# Substitutions in a nanobody against L-lysine-8-amino-7-oxononanoate aminotransferase

Target, from Pseudomonadota: MISKPQADGAIFTHGFTYSGHPVSCAAGLKNIEIMERENLCEHVEDVGDYFERRLHELEELEIVGDVRGRKFMMCLENVADKTTKELIAPEAKVGNRIADECQQRGLIVRPLAHMNILSPTLILNRDHVDFVVATLRESIEATTASLKADGYLPR

Starting nanobody, numbered sequentially: QVQLQESGGGLVQAGGSLRLSCAASGNIILFEETGWYRQAPGKERELVASIRMNGRTNYADSVKGRFTISRDNAKNTVYLQMNSLKPEDTAVYYCAATVLQLVPDDDLDDDEYLYWGQGTQVTVSS

A model of the two together, with the target as the first chain:
């Protein structure tokens, strides 16, 4: 039997080996596919909520003016003043500074102007989220220090 | 800074076995993909085997059934078990890794590894 492992990204390939029960196996495989699809949805709901919550912790950091998005489609908005939302000078390239600090710590983050895009793989688990949040925190703290040293933020 | 260190290379007779290890620096670093590459004298570097964060593996046709890549997350180490070695497996073997990326899949560059080890020599005598 040709199982549906050829469906890349859309259908989860199961580790279920051929059992020798053709008719019962066909019914069981369809139920397994439905359960696997539902398990991915539950995973995205659960870990995506966790990711979202942990990222909002970064709002305590001096330059993080907003954390936006939902589940695994998140964004950091970096500002000079959290009350007025005054932007950091564009030539400071805050988004790129954060991305560079992350890369040094083993994390690739996309800069977009003064923001950072956070769109990880859907198979991220809670331990991966903890690594991401800790790494972002350290990177943003290092960036904040470098912005102050370069005169883009008050001391 | 992330650093990779290979070990386990050496001289072995044809038909023998070796196990290569690739250990990452002391801090636990989440690698999205770790791979073993090899380069024989006068040849281009080629992928031998790779393992993704989700456990999926890939092998060059020339080593399928003889080589096995595996990972021990607790030790932050990736292994290459090389069985039934042949003289043509003689090369410098490099460990390489890419790190976790928070970018859409469309923007991923699977051909670019950010970290490389210094290499370990494997010599298979006939």
């Amino acid at each position: 039997m040709i199982s549906k492992p050829q469906a890349d990204g859309a259908i989860f390939t199961h580790g279920f080996t051929y059992s020798g029960h053709p008719v019962s196996c066909a019914a069981g495989l369809k139920n397994i596919e439905i359960m696997e699809r539902e398990n991915l949805c539950e995973h995205v709901e659960d870990v995506g909520d966790y990711f979202e919550r942990r990222l909002h912790e970064l709002e305590e950091l001096e330059i993080v003016g907003d954390v936006r998005g939902r589940k695994f489609m998140m964004c950091l908005e970096n500002v000079a003043d959290k009350t007025t939302k005054e932007l950091i000078a564009p030539e400071a390239k805050v988004g790129n500074r954060i991305a560079d600090e992350c890369q040094q710590r083993g994390l690739i983050v996309r800069p977009l102007a003064h923001m950072n895009i956070l769109s990880p793989t859907l198979i991220l688990n809670r331990d991966h989220v903890d690594f991401v949040v800790a790494t972002l925190r350290e990177s943003i703290e290092a960036t904040t220090a470098s912005l102050k040293a370069d005169g883009y933020l008050p001391r | 800074q992330v650093q990779l260190q290979e070990s386990g290379g050496g001289l072995v007779q044809a038909g023998g076995s070796l196990r290569l290890s690739c250990a990452a620096s002391g801090n636990i670093i989440l690698f999205e993909e770790t791979g073993w590459y090899r380069q024989a004298p006068g040849k281009e570097r080629e992928l031998v085997a790779s393992i993704r964060m989700n456990g999926r593996t890939n092998y060059a046709d020339s080593v399928k059934g003889r080589f096995t890549i595996s990972r021990d997350n607790a030790k932050n180490t990736v292994y290459l078990q090389m069985n039934s070695l042949k003289p043509e497996d003689t090369a410098v073997y490099y460990c390489a890794a890419t790190v976790l990326q928070l970018v859409p899949d469309d923007d991923l560059d699977d051909d670019e590894y950010l970290y490389w080890g210094q290499g370990t020599q494997v010599t298979v005598s006939s």

All structures are computed, and every binding outcome is a prediction from a modeled interface rather than a measurement.

## Ile29Leu + Tyr115Asp

Ile29Leu in CDR1 and Tyr115Asp in CDR3 are predicted to diminish binding relative to the parent, the best design so far. Ile29 has no steady target contact, and Tyr115 only grazes the target's Gln103. The new design cannot be placed reliably, and such sparse contacts do not explain why.

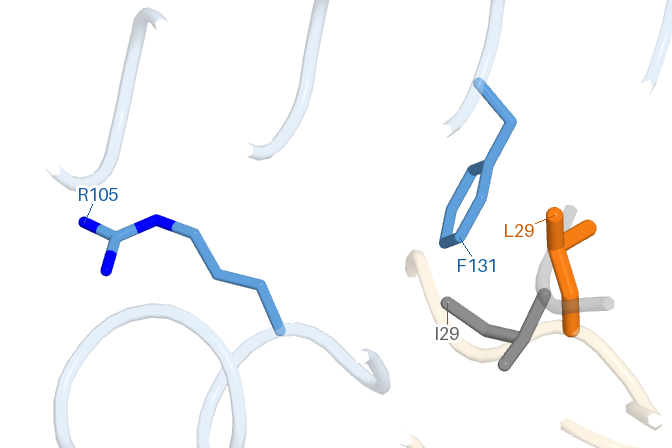
Ile29Leu is overlaid on the parent's pose near target Arg105 and Phe131, with the old side chain gray, the new one orange and target residues blue. These views use one predicted model apiece and draw its polar contacts as dashes; only those that persist from model to model count as bonds in the text.

## Ile28Leu + Leu100Glu

Predicted binding drops sharply with Ile28Leu in CDR1 and Leu100Glu in CDR3. Ile28 merely brushes the target's Phe131, whereas Leu100 rests against target Leu107 and Leu124 and forms a backbone hydrogen bond with Ile108. No dependable pose emerges. Burying a carboxylate among leucines is costly, making Glu100 the likelier cause.

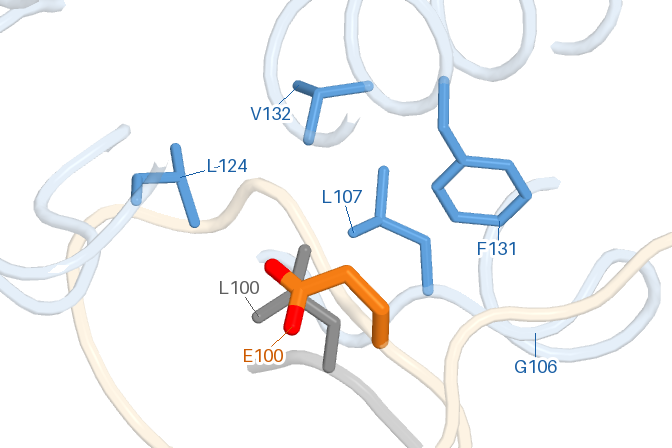
Leu100Glu is overlaid on the parent's pose beside target Leu107, Leu124 and Phe131.

## Leu100Gly + Pro104Val

Leu100Gly + Pro104Val, both in CDR3, is also predicted to diminish binding greatly. Glycine removes the side chain that meets target Leu107 and Leu124, while valine replaces a rigid proline lying against target Ser119. The pose becomes uncertain, perhaps through both lost packing and a looser loop.

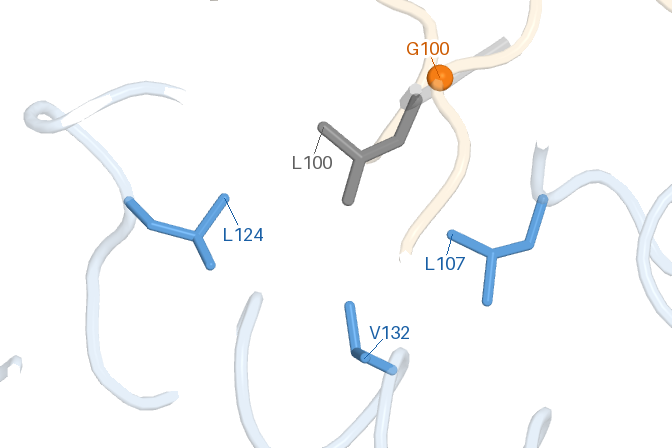
Leu100Gly is overlaid on the parent's pose near target Leu107, Leu124 and Val132.

## Leu102Met + Tyr115Ala

The CDR3 pair Leu102Met + Tyr115Ala leaves predicted binding about level. Like leucine, Met102 nestles among target Leu107, Val109, Leu118, Pro120 and Val132, with backbone hydrogen bonds to Ile108 and Ser119. It also reaches Phe51, so this greasy pocket seems to accept a longer, flexible chain.

Ala115 makes no steady contact. As the pose shifts, binder Val103 trades its backbone bond to target Ser119 for packing against Arg110. The starting design remains the parent.

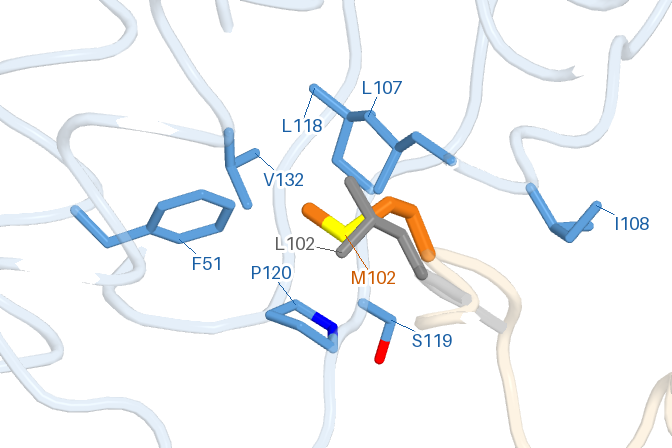
Leu102Met is shown with target Phe51, Leu107, Leu118, Pro120 and Val132.

## Leu30His + Gln101Arg

Leu30His in CDR1 with Gln101Arg in CDR3 is predicted to boost binding. His30 keeps leucine's contact with target Phe131 but loses His128, and Arg101 lies against target Ile108 as glutamine did.

The visible gains come from a shifted pose: binder Glu33 meets target Phe12, and binder Tyr37 packs against target Ile11 and hydrogen-bonds to its backbone. Neither substitution can be credited alone, and both carry forward.

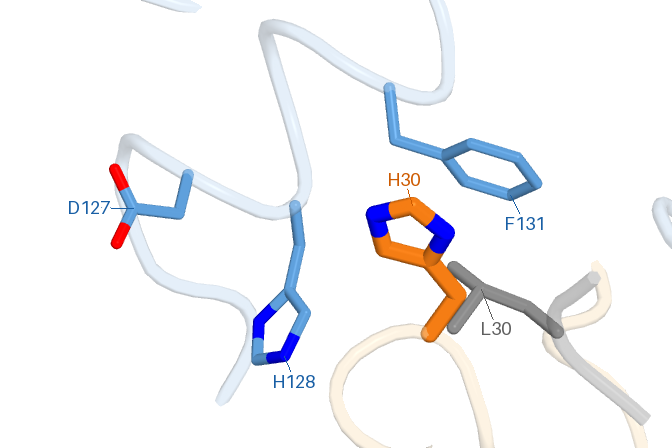
Leu30His is shown beside target Asp127, His128 and Phe131.

## Glu33Thr + Ala96Ile

Predicted binding hardly changes with Glu33Thr in CDR1 and Ala96Ile in CDR3. Glu33's packing on target Phe12 disappears, as does Ala96's faint contact with Ile11 and Phe12. Binder Tyr37 and Ser50 also leave that patch, suggesting it contributes little. The parent stays.

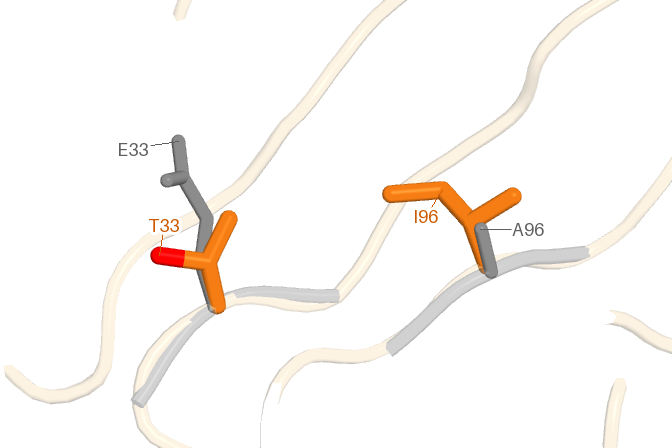
Glu33Thr + Ala96Ile is shown with the old binder overlaid on the new pose and no target residue near enough to draw.

## Glu33Trp + Asp105Tyr

Glu33Trp in CDR1 and Asp105Tyr in CDR3 make little difference to predicted binding. The old residues touch target Phe12 and, lightly, His14, respectively, but neither aromatic replacement finds a steady partner. Binder Tyr37 and Ser50 again disengage, while Val99 gains target Leu107. Larger rings bring no evident benefit, and neither is kept.

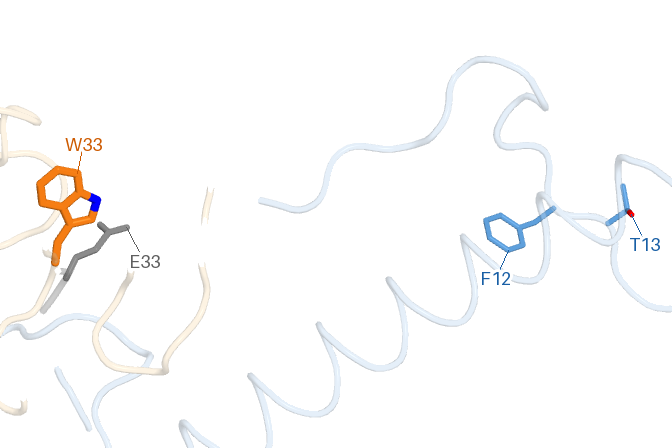
Glu33Trp is shown near target Phe12 and Thr13.

## Ser50Asp + Arg101Lys

With Ser50Asp in CDR2 and Arg101Lys in CDR3, binding is predicted to hold steady. Asp50 loses serine's contact with target Phe12, and binder Glu33 and Tyr37 let go too. Lys101 still packs against target Ile108, plausibly because lysine shares arginine's long hydrocarbon stem. The parent is unchanged.

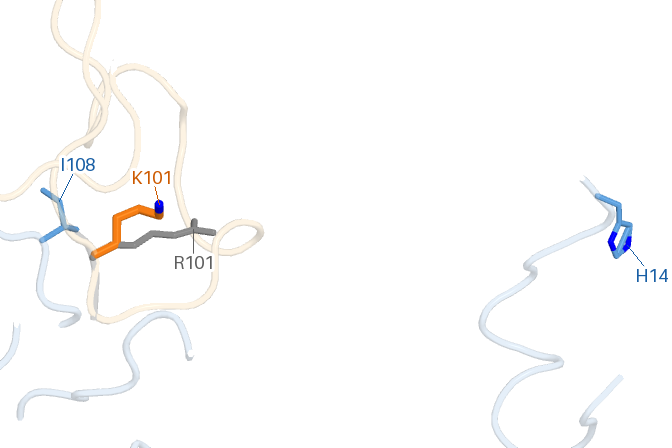
Arg101Lys is shown with target His14 and Ile108.

## Met53Ile + Val103Phe

A boost in binding is predicted for Met53Ile in CDR2 with Val103Phe in CDR3. Ile53 retains target Ile123 and His128 but gives up methionine's reach to Thr121 and Leu124. Valine at 103 touches target Val109 and Arg110 and bonds to the Ser119 backbone; phenylalanine instead lies against Ile108 and Arg110.

Its broad ring may cover those side chains better, though the substitutions are not tested separately. Binder Val99 gains target Leu107, while Glu33 and Tyr37 lose their contacts. This design becomes the parent.

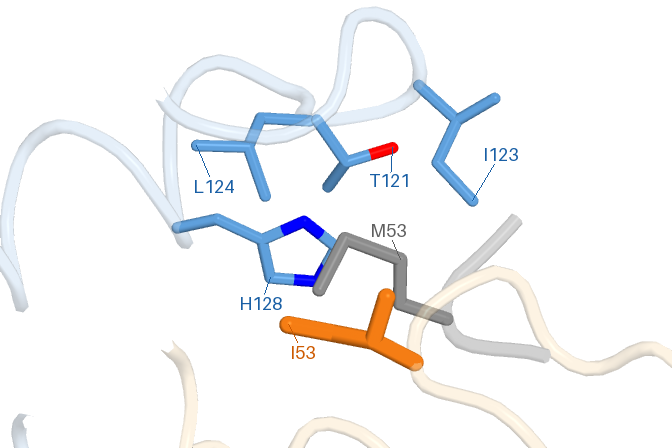
Met53Ile is shown with target Thr121, Ile123, Leu124 and His128.

## Ile29Thr + Leu100Phe

Ile29Thr in CDR1 plus Leu100Phe in CDR3 is predicted to diminish binding severely. In the parent, Ile29 touches target Gly106, and Leu100 fits among Leu107, Leu124 and Phe131. The new design has no trustworthy pose. Phenylalanine may be too bulky despite being hydrophobic, although polar Thr29 could share the blame.

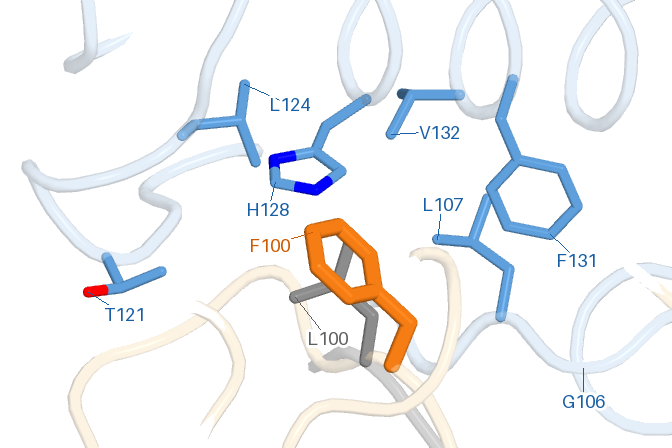
Leu100Phe is shown among target Leu107, Leu124, His128 and Phe131.

## Asn54Gly + Arg101Glu

A steep fall in predicted binding follows Asn54Gly in CDR2 and Arg101Glu in CDR3. The parent's Asn54 rests on target Ile123 and its Arg101 on Ile108, but the new pose is unreliable. Glutamine, arginine and lysine all serve at 101, so negative charge may be unwelcome there. Losing the side chain at 54 could also matter.

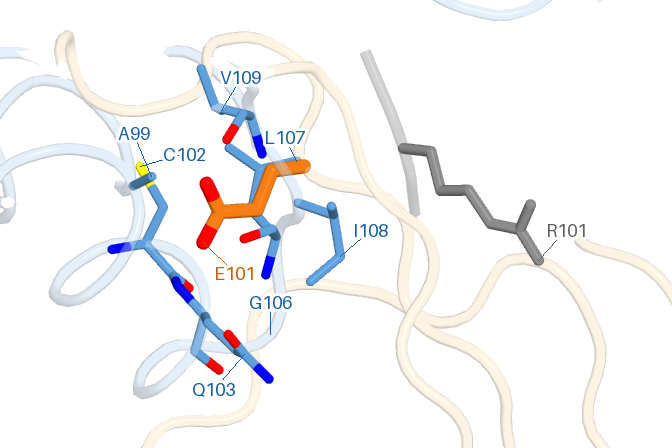
Arg101Glu is overlaid on the parent's pose near target Gln103, Leu107 and Ile108.

## Asn54Asp + Val99Met

Asn54Asp in CDR2 and Val99Met in CDR3 are together predicted to boost binding. Aspartate, similar in shape to asparagine, stays against target Ile123, although binder Ile53 loses that contact. The longer Met99 keeps target Gly106 and Ile108 and exchanges Leu107 for Gln103. These modest changes do not clearly explain the gain. Both substitutions pass into the parent.

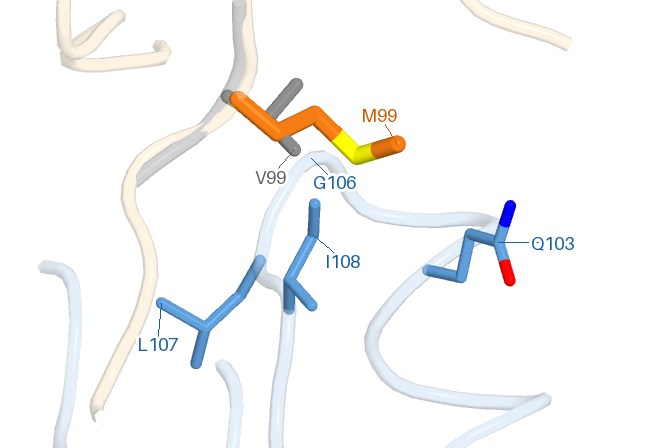
Val99Met is shown with target Gln103, Gly106, Leu107 and Ile108.

## Leu102Met + Tyr115Ile

In CDR3, Leu102Met + Tyr115Ile is predicted to boost binding. Met102 preserves leucine's pocket contacts and backbone bonds, while Ile115 gives up tyrosine's hydrogen bond to the target's Gln103 backbone. The pose shifts, and binder Met99 loses target Gln103 while binder Asp107 loses its salt bridge to Arg110.

These losses cannot explain an improvement. Methionine may fit the pocket better, but it brought no net gain alongside Tyr115Ala in an earlier parent. Both substitutions are kept.

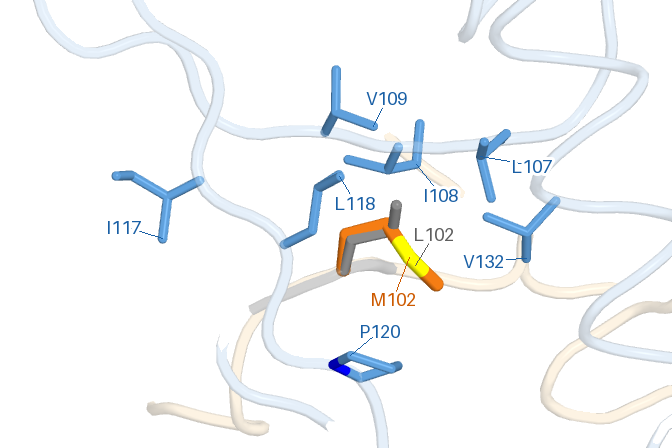
Leu102Met is shown among target Leu107, Val109, Leu118, Pro120 and Val132.

## Ile53Ala + Asp106Glu

Ile53Ala in CDR2 with Asp106Glu in CDR3 is predicted to diminish binding. Ile53 packs against target Ile123 and His128 in this parent, whereas alanine only skims His128. Asp106 forms a salt bridge with target Arg110, which the longer glutamate fails to keep in the shifted pose. Either loss could account for the decline.

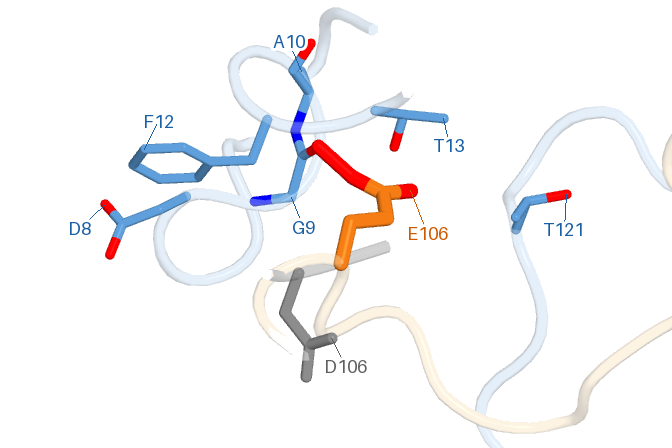
Asp106Glu is shown with the old binder overlaid on the new pose, near target Asp8, Phe12 and Thr121.

## Leu100Thr + Tyr113Asp

Binding is predicted to diminish markedly with Leu100Thr + Tyr113Asp in CDR3. Thr100 keeps target Leu107 and the Ile108 backbone bond, and it packs against and hydrogen-bonds to His128, but it loses Leu124 and Phe131. Asp113 scarcely reaches target Ile108, which tyrosine covered.

Binder His30 gains target Asp127 and Ile53 gains Leu124, yet the new contacts apparently cannot replace the lost hydrophobic packing.

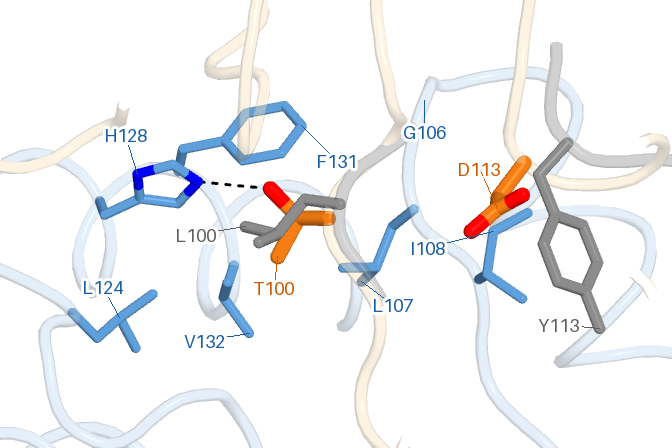
Leu100Thr + Tyr113Asp is shown with target Leu107, Ile108, Leu124, His128 and Phe131.

## What the target wants

The best design carries Leu30His + Met53Ile + Asn54Asp + Val99Met + Gln101Arg + Leu102Met + Val103Phe + Tyr115Ile. It is predicted to bind far better than the starting nanobody, with a confidently modeled interface.

Final sequence: QVQLQESGGGLVQAGGSLRLSCAASGNIIHFEETGWYRQAPGKERELVASIRIDGRTNYADSVKGRFTISRDNAKNTVYLQMNSLKPEDTAVYYCAATMLRMFPDDDLDDDEYLIWGQGTQVTVSS

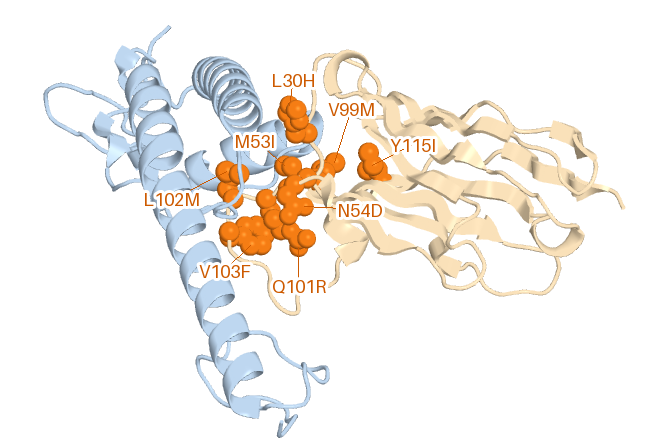
The final complex shows the target in pale blue, the binder in pale orange and side chains differing from the start as orange spheres.

The predictions favor an interface carried by CDR3 positions 99 to 103, with backbone hydrogen bonds to target Ile108 and Ser119. Leucine is favored at 100, against target Leu107, Leu124 and Phe131. Every design with a charged, smaller or aromatic replacement fares much worse, although each includes a second substitution. Methionine or leucine suits the hydrophobic pocket at 102.

Around target Ile108, the favored binder residues offer broad or long nonpolar surfaces: Met99, the stem of Arg101 or Lys101, Phe103 and Tyr113. At the edges, binder Ile29 and His30 meet target Phe131, Ile53 and Asp54 cover target Ile123, and Asp106 pairs with target Arg110.

The predictions argue against acidic residues at 100, 101 or 113, against stripping the side chains at 53 or 54, and against lengthening Asp106, though all these cautions rest on paired substitutions. Contacts with target Ile11 and Phe12 appear dispensable, and preserving the hydrophobic core seems to matter more than adding contacts around it.